The target is a pentapeptide repeat-containing protein from Caulobacter.

Target sequence: MDAQITESQLLARYRRGERVFSNLDIVADGSDALESAVLDGVEMRGCCLAVSLRGTSLRRSGMRCNLKTCDFTGADLTGADFRDAALCATTFKGAKMEGARFAGAFFHSYSLADGETPDW

Starting binder: MSREEYKKNMEIVKDIVFKLRKEYIKEMNKKGKFPSFVETSNYLRNKLLEYSEELGEEFLIEVLEQFKA

The predicted pose of the binder on its target:
């Protein structure tokens, strides 16, 4: 059974040292609290995120989850793991993606192969 | 659909979805509500039906399947 927390609550928990978030629906509360925030090393296990991550640092993060409608514009995704993630209605414009893995990530008609990155 | 047409349509659908979602979340937040992903997806599905001319019927169907609850 999935619980719900807001983007502000997620940031507060991360700042208190929490790194693994499981089976959560991360919802927008109007604050855009995650924009330009530092979430390096965060791991989202079975989560749904529908938030703005513009400029967010997600270095070496685990993002193998439902990311439909997420905005990664300008985010630092260096070394992040997006394998098998759902990517419908996302954008990665200007994002740093060196070392990031997207094998099996998909937008319904397309699945990324090993070594491919989003070009949208 | 060609790869180039698909990429063009992806840009259009992203702009539409981001706008619609932002408007919906803002309105619900004014009422003290924080919509779930399912609630947001249902809203998007209903509103996206209005964009068949912008997206084309084939691509619209594909996008709607992404938000099926």
């Amino acid at each position: 059974m999935d619980a719900q927390i807001t983007e502000s609550q997620l940031l507060a928990r991360y700042r208190r040292g929490e790194r693994v978030f499981s089976n959560l629906d991360i919802v927008a509360d109007g604050s855009d609290a995650l924009e330009s925030a530092v979430l390096d090393g965060v791991e989202m296990r079975g989560c749904c995120l529908a938030v703005s991550l513009r400029g967010t640092s997600l270095r070496r993060s685990g993002m193998r989850c439902n990311l439909k409608t997420c905005d990664f514009t300008g985010a630092d995704l260096t070394g992040a793991d997006f394998r098998d993630a759902a990517l419908c209605a996302t954008t990665f414009k200007g994002a740093k993606m060196e070392g990031a893995r997207f094998a099996g990530a998909f937008f319904h008609s397309y699945s990324l192969a090993d070594g491919e990155t989003p070009d949208w | 659909m060609s790869r180039e047409e698909y990429k063009k349509n992806m840009e259009i659908v992203k702009d539409i979805v981001f706008k619609l979602r932002k408007e919906y979340i803002k309105e619900m937040n004014k009422k003290g509500k924080f919509p779930s992903f399912v609630e947001t997806s249902n809203y998007l599905r209903n509103k996206l039906l209005e964009y068949s001319e912008e997206l084309g019927e084939e691509f619209l169907i594909e996008v709607l399947e992404q938000f099926k609850a």

All structures and outcomes here are computed, and none is measured.

What happens if the binder's Lys14 and Arg21 (helix 1) change to Phe, Leu44 (helix 2) to Pro and Glu65 (helix 3) to Arg? Lys14 rests on target Thr91, Arg21 hydrogen-bonds to the backbone of Ala50 and Thr69, and the other two graze Thr69 and His108 respectively.

Predicted binding is sharply reduced from that of the starting design, our first incumbent, and no reliable pose emerges. Lost arginine hydrogen bonds or a proline-distorted helix could be responsible.

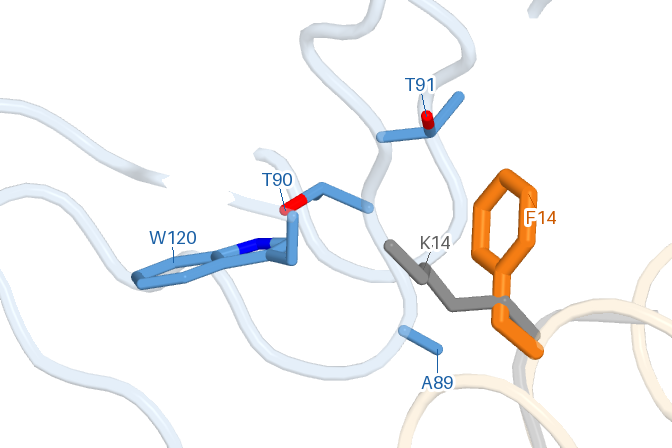
Lys14 to Phe near target Thr91 and Trp120, with the old side chain gray, the new one orange and target residues blue. Dashes in these pictures mark polar contacts in a single prediction; the description keeps to bonds found in a majority of the models.

How does Phe37 to Asp fare in binder helix 2? The ring lies against target Cys48 and Lys68, while its backbone hydrogen-bonds to Asp25.

The change is predicted to be deleterious. Asp keeps the backbone bond and Cys48 but loses Lys68, suggesting that nonpolar coverage matters here.

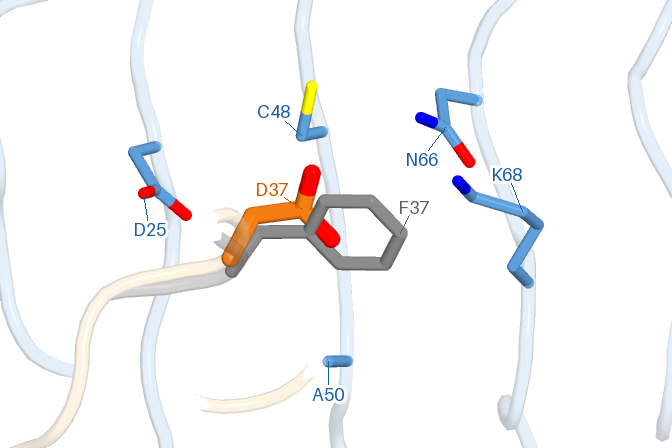
Phe37 to Asp near target Asp25, Cys48 and Lys68.

What about Asn29 to Asp in binder helix 1? Asn29 touches target Asp29 and hydrogen-bonds to the backbone of Gly30.

The predicted effect is strongly negative, with no dependable placement. The new carboxylate probably repels the target's aspartate, and it cannot donate hydrogen bonds as the amide can.

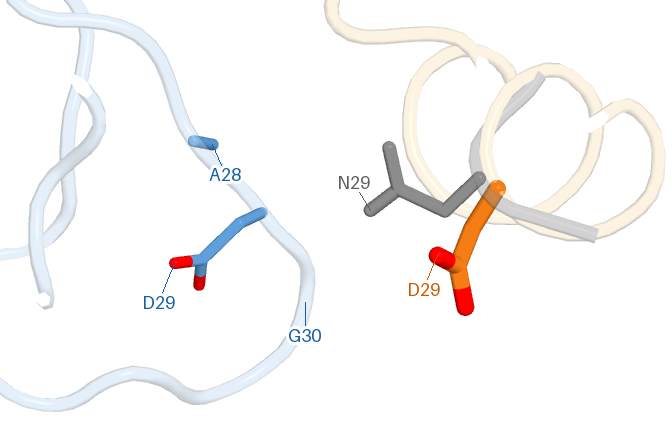
Asn29 to Asp, overlaid on the incumbent's pose, beside target Asp29 and Gly30.

Suppose the binder takes Arg3 to Phe, Phe18 to Asn, and both Glu65 and Gln66 to Asp: what follows? In helix 1, Arg3 forms a salt bridge with target Asp119, and Phe18 covers Thr69, Asp71, Thr90 and Thr91. In helix 3, Glu65 brushes His108, while Gln66 touches Cys88 and His108 and bonds to Lys68 through its backbone.

This candidate is a poorer predicted binder. Phe3 reaches target Phe107, Tyr110 and Trp120, and Asp66 adds hydrogen bonds to His108, but Asn18 only skims the surface and Asp65 has no steady partner. Lost packing and the lost salt bridge may outweigh the gains.

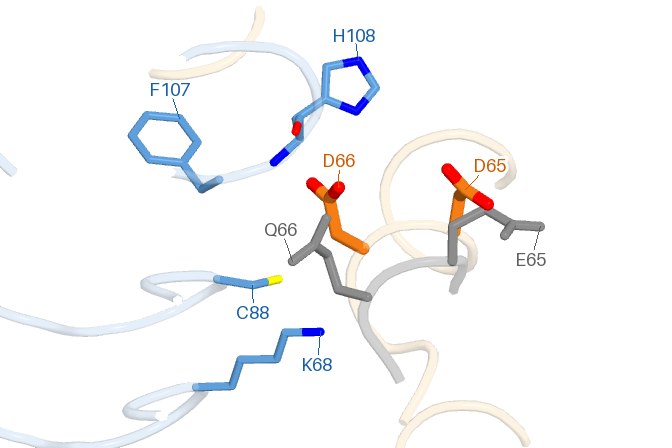
Gln66 to Asp and Glu65 to Asp near target Lys68, Cys88 and His108.

What comes of the binder changes Lys7 to Gln, Val17 to Ile, Phe34 to Met and Glu62 to Lys? Lys7 pairs with target Asp119, Val17 touches Thr69 and Ala89, the loop residue Phe34 meets Thr6 and Asp29, and Glu62 in helix 3 hydrogen-bonds to Ser109.

Together they are predicted to be severely damaging, leaving the pose uncertain. Several separate contacts are disturbed at once, so no single cause can be assigned.

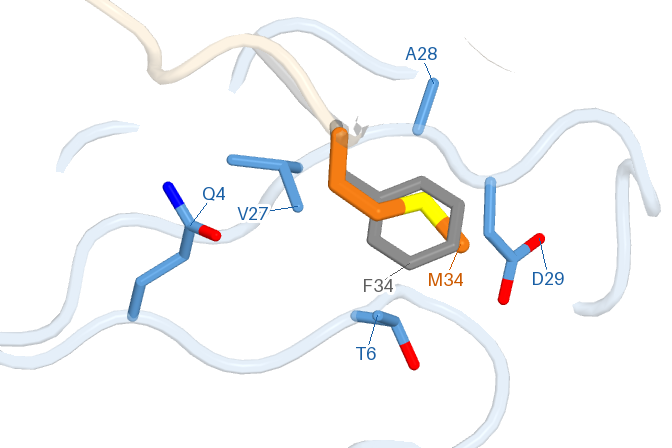
Phe34 to Met near target Thr6, Val27 and Asp29.

What is the effect of Val63 to Trp in binder helix 3, where valine just grazes target Phe107?

Predicted binding is reduced. Trp touches target Ala89 and hydrogen-bonds to His108, but binder Val17 loses Thr69 and Phe67 loses Cys88. The bulky ring may pry its neighbours away.

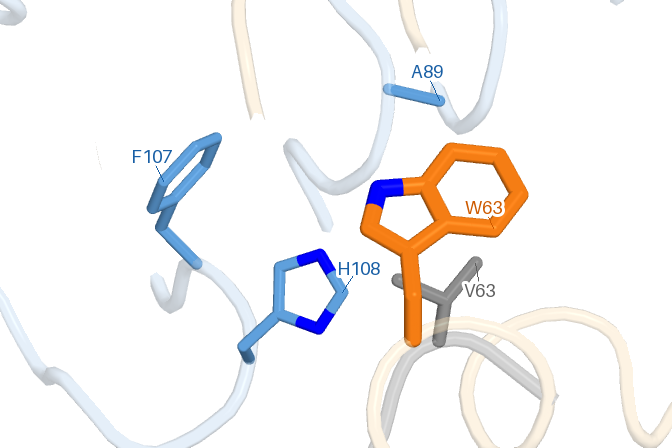
Val63 to Trp near target Ala89, Phe107 and His108.

How does the binder respond to Lys14 to Glu, Ile25 to Val, Pro35 to Gly and Phe67 to Leu? Lys14 touches target Thr91, Ile25 in helix 1 meets Ala28, the loop's Pro35 brushes Gln4 and Val27, and Phe67 in helix 3 covers Thr69 and Cys88.

Predicted binding is improved, and this candidate becomes the incumbent. Glu14 adds target Ala89 and Val25 adds Asp29, while Gly35 stays peripheral and Leu67 keeps only Cys88. Binder Arg21 now lies against Ala50 and Val51. Smaller side chains may let the helices settle differently, though no one change can take the credit.

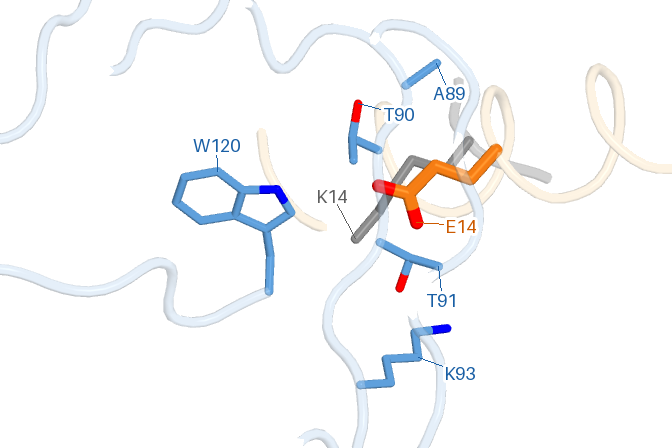
Lys14 to Glu near target Ala89, Thr91 and Lys93.

What if binder helix 1 takes Arg3 to Asp, Tyr6 to Glu, Phe18 to Trp and Arg21 to Asn? Arg3 pairs with target Asp119, Tyr6 meets Phe107 and His108, Phe18 covers Cys70, Asp71 and Thr91, and Arg21 hydrogen-bonds to Thr69.

The result is a far poorer predicted binder that cannot be placed reliably. Asp3 may repel target Asp119, and Asn probably lacks arginine's reach.

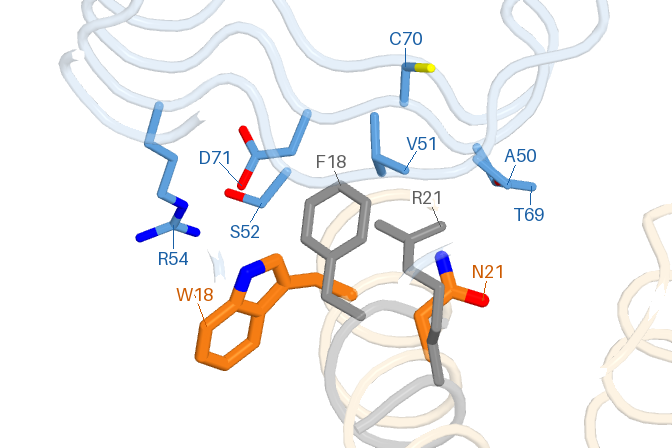
Phe18 to Trp and Arg21 to Asn near target Ala50, Thr69 and Asp71.

Does Lys22 to Ala matter? This binder lysine in helix 1 makes a salt bridge with target Asp32.

Predicted binding is essentially unchanged, and the incumbent stays. Ala has no lasting contact, so the bridge seems to contribute little, as is common for solvent-exposed charge pairs.

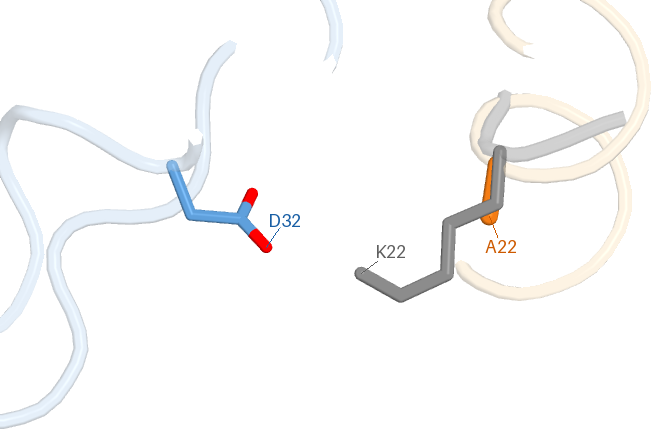
Lys22 to Ala near target Asp32.

What follows from Arg3 to Lys, Arg21 to Ser, Glu62 to Ser and Leu67 to Tyr in the binder? The old residues engage, in order, target Asp119, the patch of Ala50, Val51 and Thr69, His108, and Cys88.

The predicted effect is heavily negative, and no trustworthy pose remains. Every candidate lacking Arg21 so far has behaved this way, which hints that its long, hydrogen-bonding side chain matters, although other changes always accompany its loss.

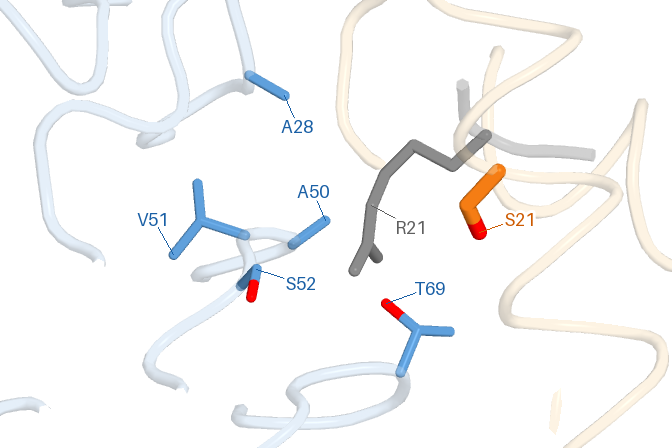
Arg21 to Ser near target Ala50, Val51 and Thr69.

What does one hydroxyl do in the binder change Phe18 to Tyr? The ring sits on target Cys70, Asp71 and Thr91.

It is predicted to be deleterious. Tyr moves over to target Arg54, and binder Glu14, Val17 and Arg21 each lose a contact. The longer, polar-tipped ring may not fit the original site.

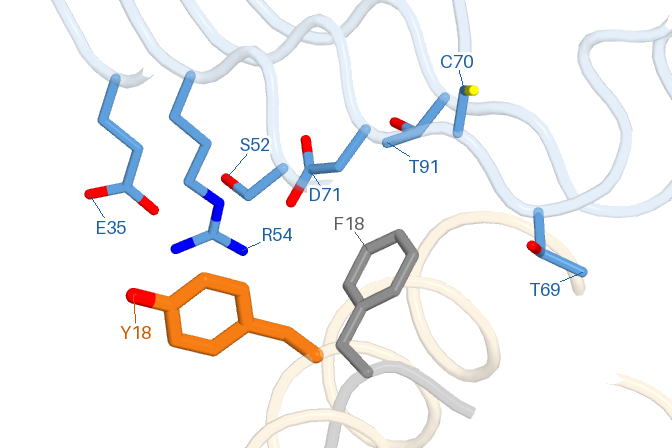
Phe18 to Tyr near target Arg54, Asp71 and Thr91.

How does the same substitution, Phe34 to Tyr, play out in the binder's loop, against target Thr6 and Asp29?

It is predicted to be neutral and is not carried forward. Tyr keeps both contacts and adds Val27, so this site apparently has room for a hydroxyl.

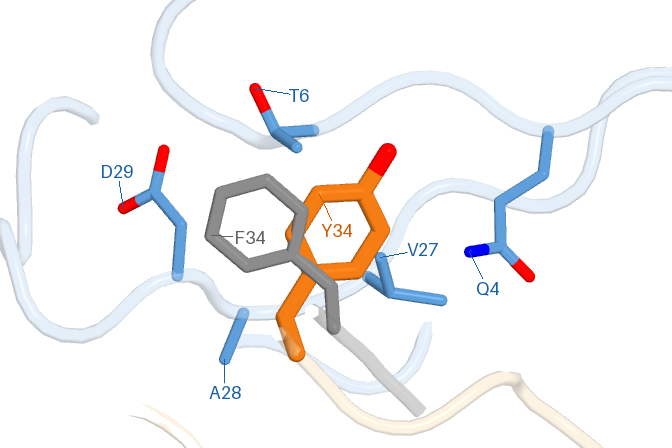
Phe34 to Tyr near target Thr6, Val27 and Asp29.

What happens with Arg3 to Lys, Glu14 to Ile, Phe18 to Gly and Leu67 to Lys in the binder? Arg3 pairs with target Asp119, Glu14 touches Ala89 and Thr91, Phe18 spans Cys70, Asp71 and Thr91, and Leu67 meets Cys88.

Predicted binding is greatly reduced, without a convincing pose. Glycine removes packing and may loosen helix 1, while Lys67 puts a charge at a nonpolar contact.

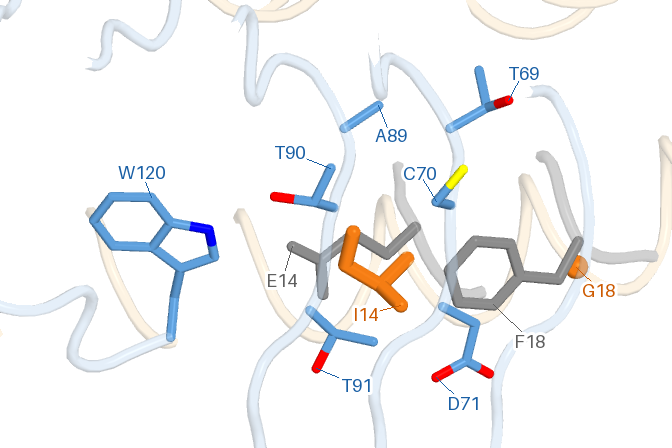
Glu14 to Ile and Phe18 to Gly near target Asp71, Ala89 and Thr91.

And binder Phe18 to Ile alone, replacing the ring that lies on target Cys70, Asp71 and Thr91?

This change is predicted to be advantageous and gives a new incumbent. Ile touches only Asp71, but binder Tyr6 and Lys7 gain target Trp120 and Glu14 gains Thr90, even as Arg3 loses its salt bridge. A compact nonpolar side chain may let helix 1 seat better along its length.

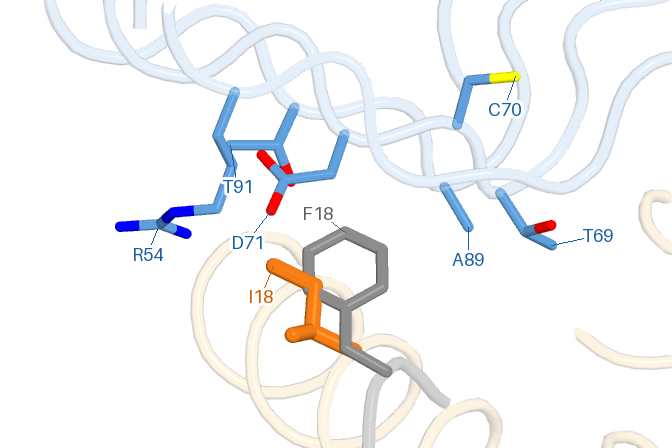
Phe18 to Ile near target Cys70, Asp71 and Thr91.

How do the binder changes Glu14 to Gln, Ile18 to Phe, Tyr51 to Leu and Leu67 to Phe fare? Glu14 now hydrogen-bonds to target Thr91 and His108, Ile18 touches Asp71, Leu67 touches Cys88, and Tyr51 in helix 2 has no steady partner.

They are predicted to be highly damaging. Gln14 keeps only packing on target Thr91, Phe18 turns to Arg54, Phe67 moves to Thr69, and Leu51 stays uninvolved. Binder Asp15 also loses its salt bridge to Lys93. Lost hydrogen bonds and two bulkier side chains may together unseat the helices.

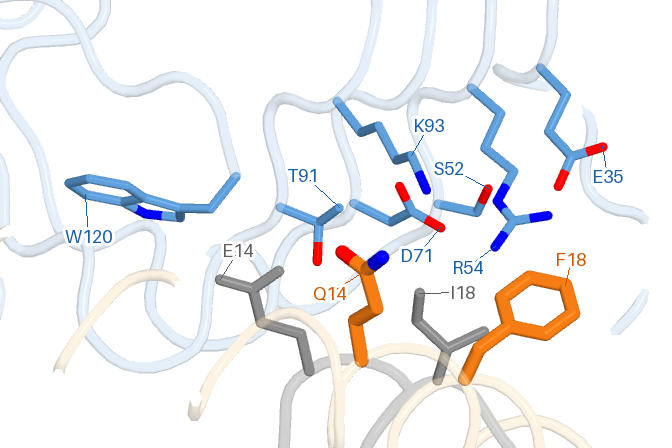
Glu14 to Gln and Ile18 to Phe near target Arg54, Asp71 and Thr91.

What about the binder's Asn29 to Lys? The amide currently hydrogen-bonds to the backbone of target Asp29.

The candidate is a poorer predicted binder. Lys merely brushes target Asp29 and Gly30, forming no salt bridge. Since Asp also fares badly, the site seems to favor a short, neutral hydrogen-bonding group over either charge.

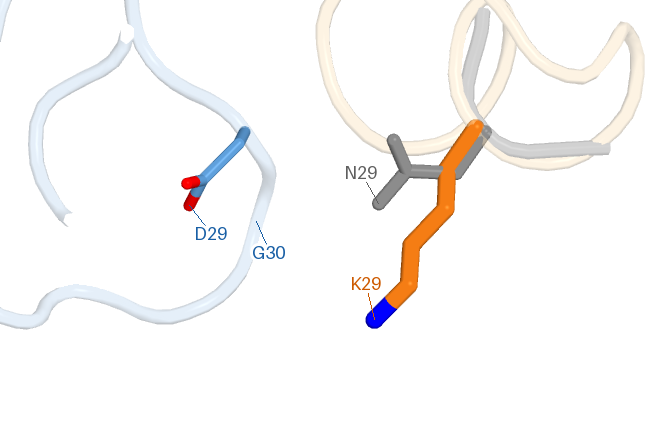
Asn29 to Lys beside target Asp29 and Gly30.

What results from Glu14 to Arg, Phe34 to Val, and both Glu62 and Leu67 to Ala in the binder? Glu14 bonds to target Thr91 and His108, Phe34 covers Thr6, Val27 and Asp29, Glu62 grazes Ser109, and Leu67 meets Cys88.

The predicted effect is negative, and the pose shifts. Arg14 lands near target Lys93, Val34 keeps only Thr6, Ala62 touches His108, and Ala67 moves to Asn66. Charge repulsion and thinner packing may both contribute.

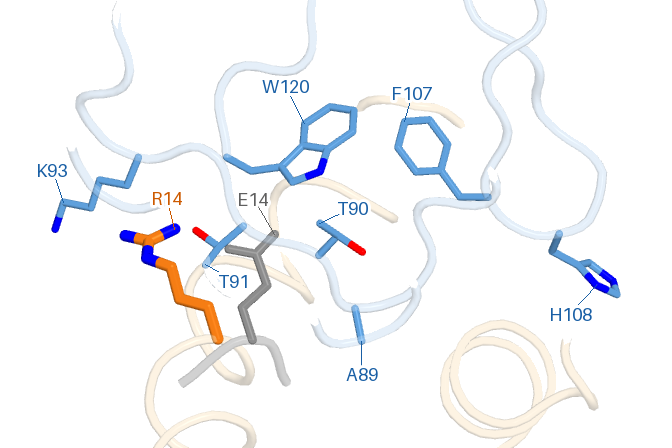
Glu14 to Arg near target Thr91, Lys93 and His108.

What if the binder takes Glu14 to Lys, Ile18 to Phe, Lys19 to Ala and Phe34 to Tyr? Glu14 bonds to target Thr91 and His108, Ile18 meets Asp71, Phe34 covers Thr6, Val27 and Asp29, and Lys19 in helix 1 has no steady contact.

The set is predicted to be tolerated, with no gain, so the incumbent stays. Lys14 lies on target Ala89, Thr90 and Thr91 despite the like charge of nearby Lys93. Phe18 regains Cys70 and Thr91, Tyr34 keeps Thr6 and Val27, and Ala19 remains free. Extra packing may offset the lost hydrogen bonds, but the contacts do not settle this.

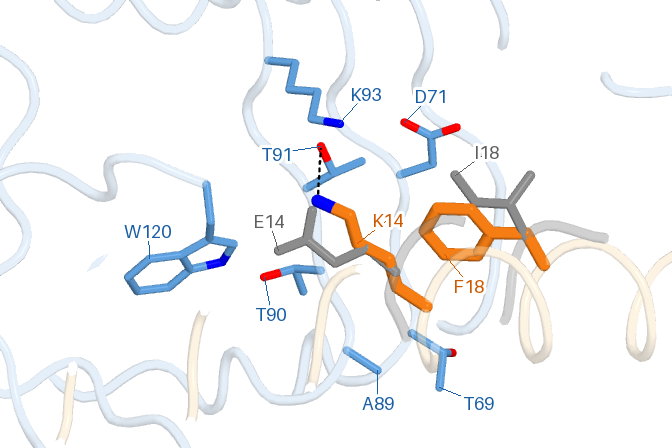
Glu14 to Lys and Ile18 to Phe near target Asp71, Thr91 and Lys93.

What does Glu5 to Lys do in binder helix 1, at a position with no stable target contact?

Predicted binding is about unchanged, and the change is dropped. Lys also stays clear of the target, which likely explains why the charge reversal matters so little.

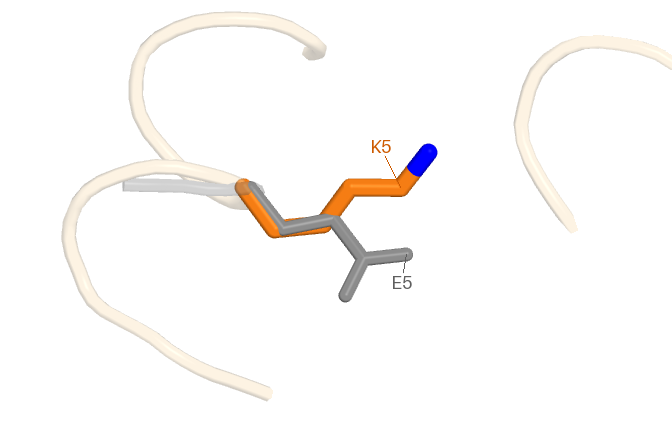
Glu5 to Lys, with no target residue close enough to draw.

The best design is therefore the incumbent carrying Lys14 to Glu, Phe18 to Ile, Ile25 to Val, Pro35 to Gly and Phe67 to Leu. It is a far better predicted binder than the starting design, and its interface is modelled with confidence.

Final binder: MSREEYKKNMEIVEDIVIKLRKEYVKEMNKKGKFGSFVETSNYLRNKLLEYSEELGEEFLIEVLEQLKA

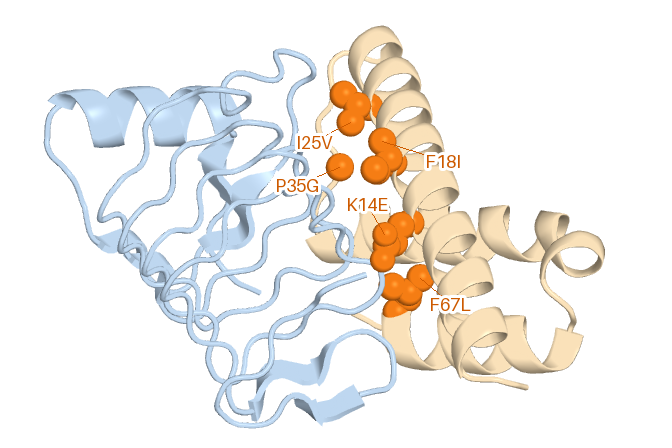
The final complex, with the target pale blue, the binder pale orange and side chains that differ from the start as orange spheres.

The predictions favor a binder whose first helix lies along the target's loops. Binder Tyr6, Lys7 and Met10 pack around target Trp120, and the acidic Glu11 and Asp15 pair with Lys93. Glu14 bonds to target Thr91 and His108, though Lys is tolerated there in one combination. Binder position 18 does best with compact, nonpolar Ile. The long Arg21, reaching target Ala50, Val51 and the Thr69 backbone, appears worth keeping, as does the neutral amide of binder Asn29.

Beyond that helix, the predictions favor an aromatic ring at binder position 34 over target Thr6 and Val27, nonpolar bulk at 37 against Cys48, and probably a medium-sized Leu at 67 against Cys88. Binder positions 5 and 22 are permissive. The choices to avoid are either charge at binder position 29, Asp at 37, Tyr at 18 and Trp at 63, where new contacts come at the expense of neighbouring ones.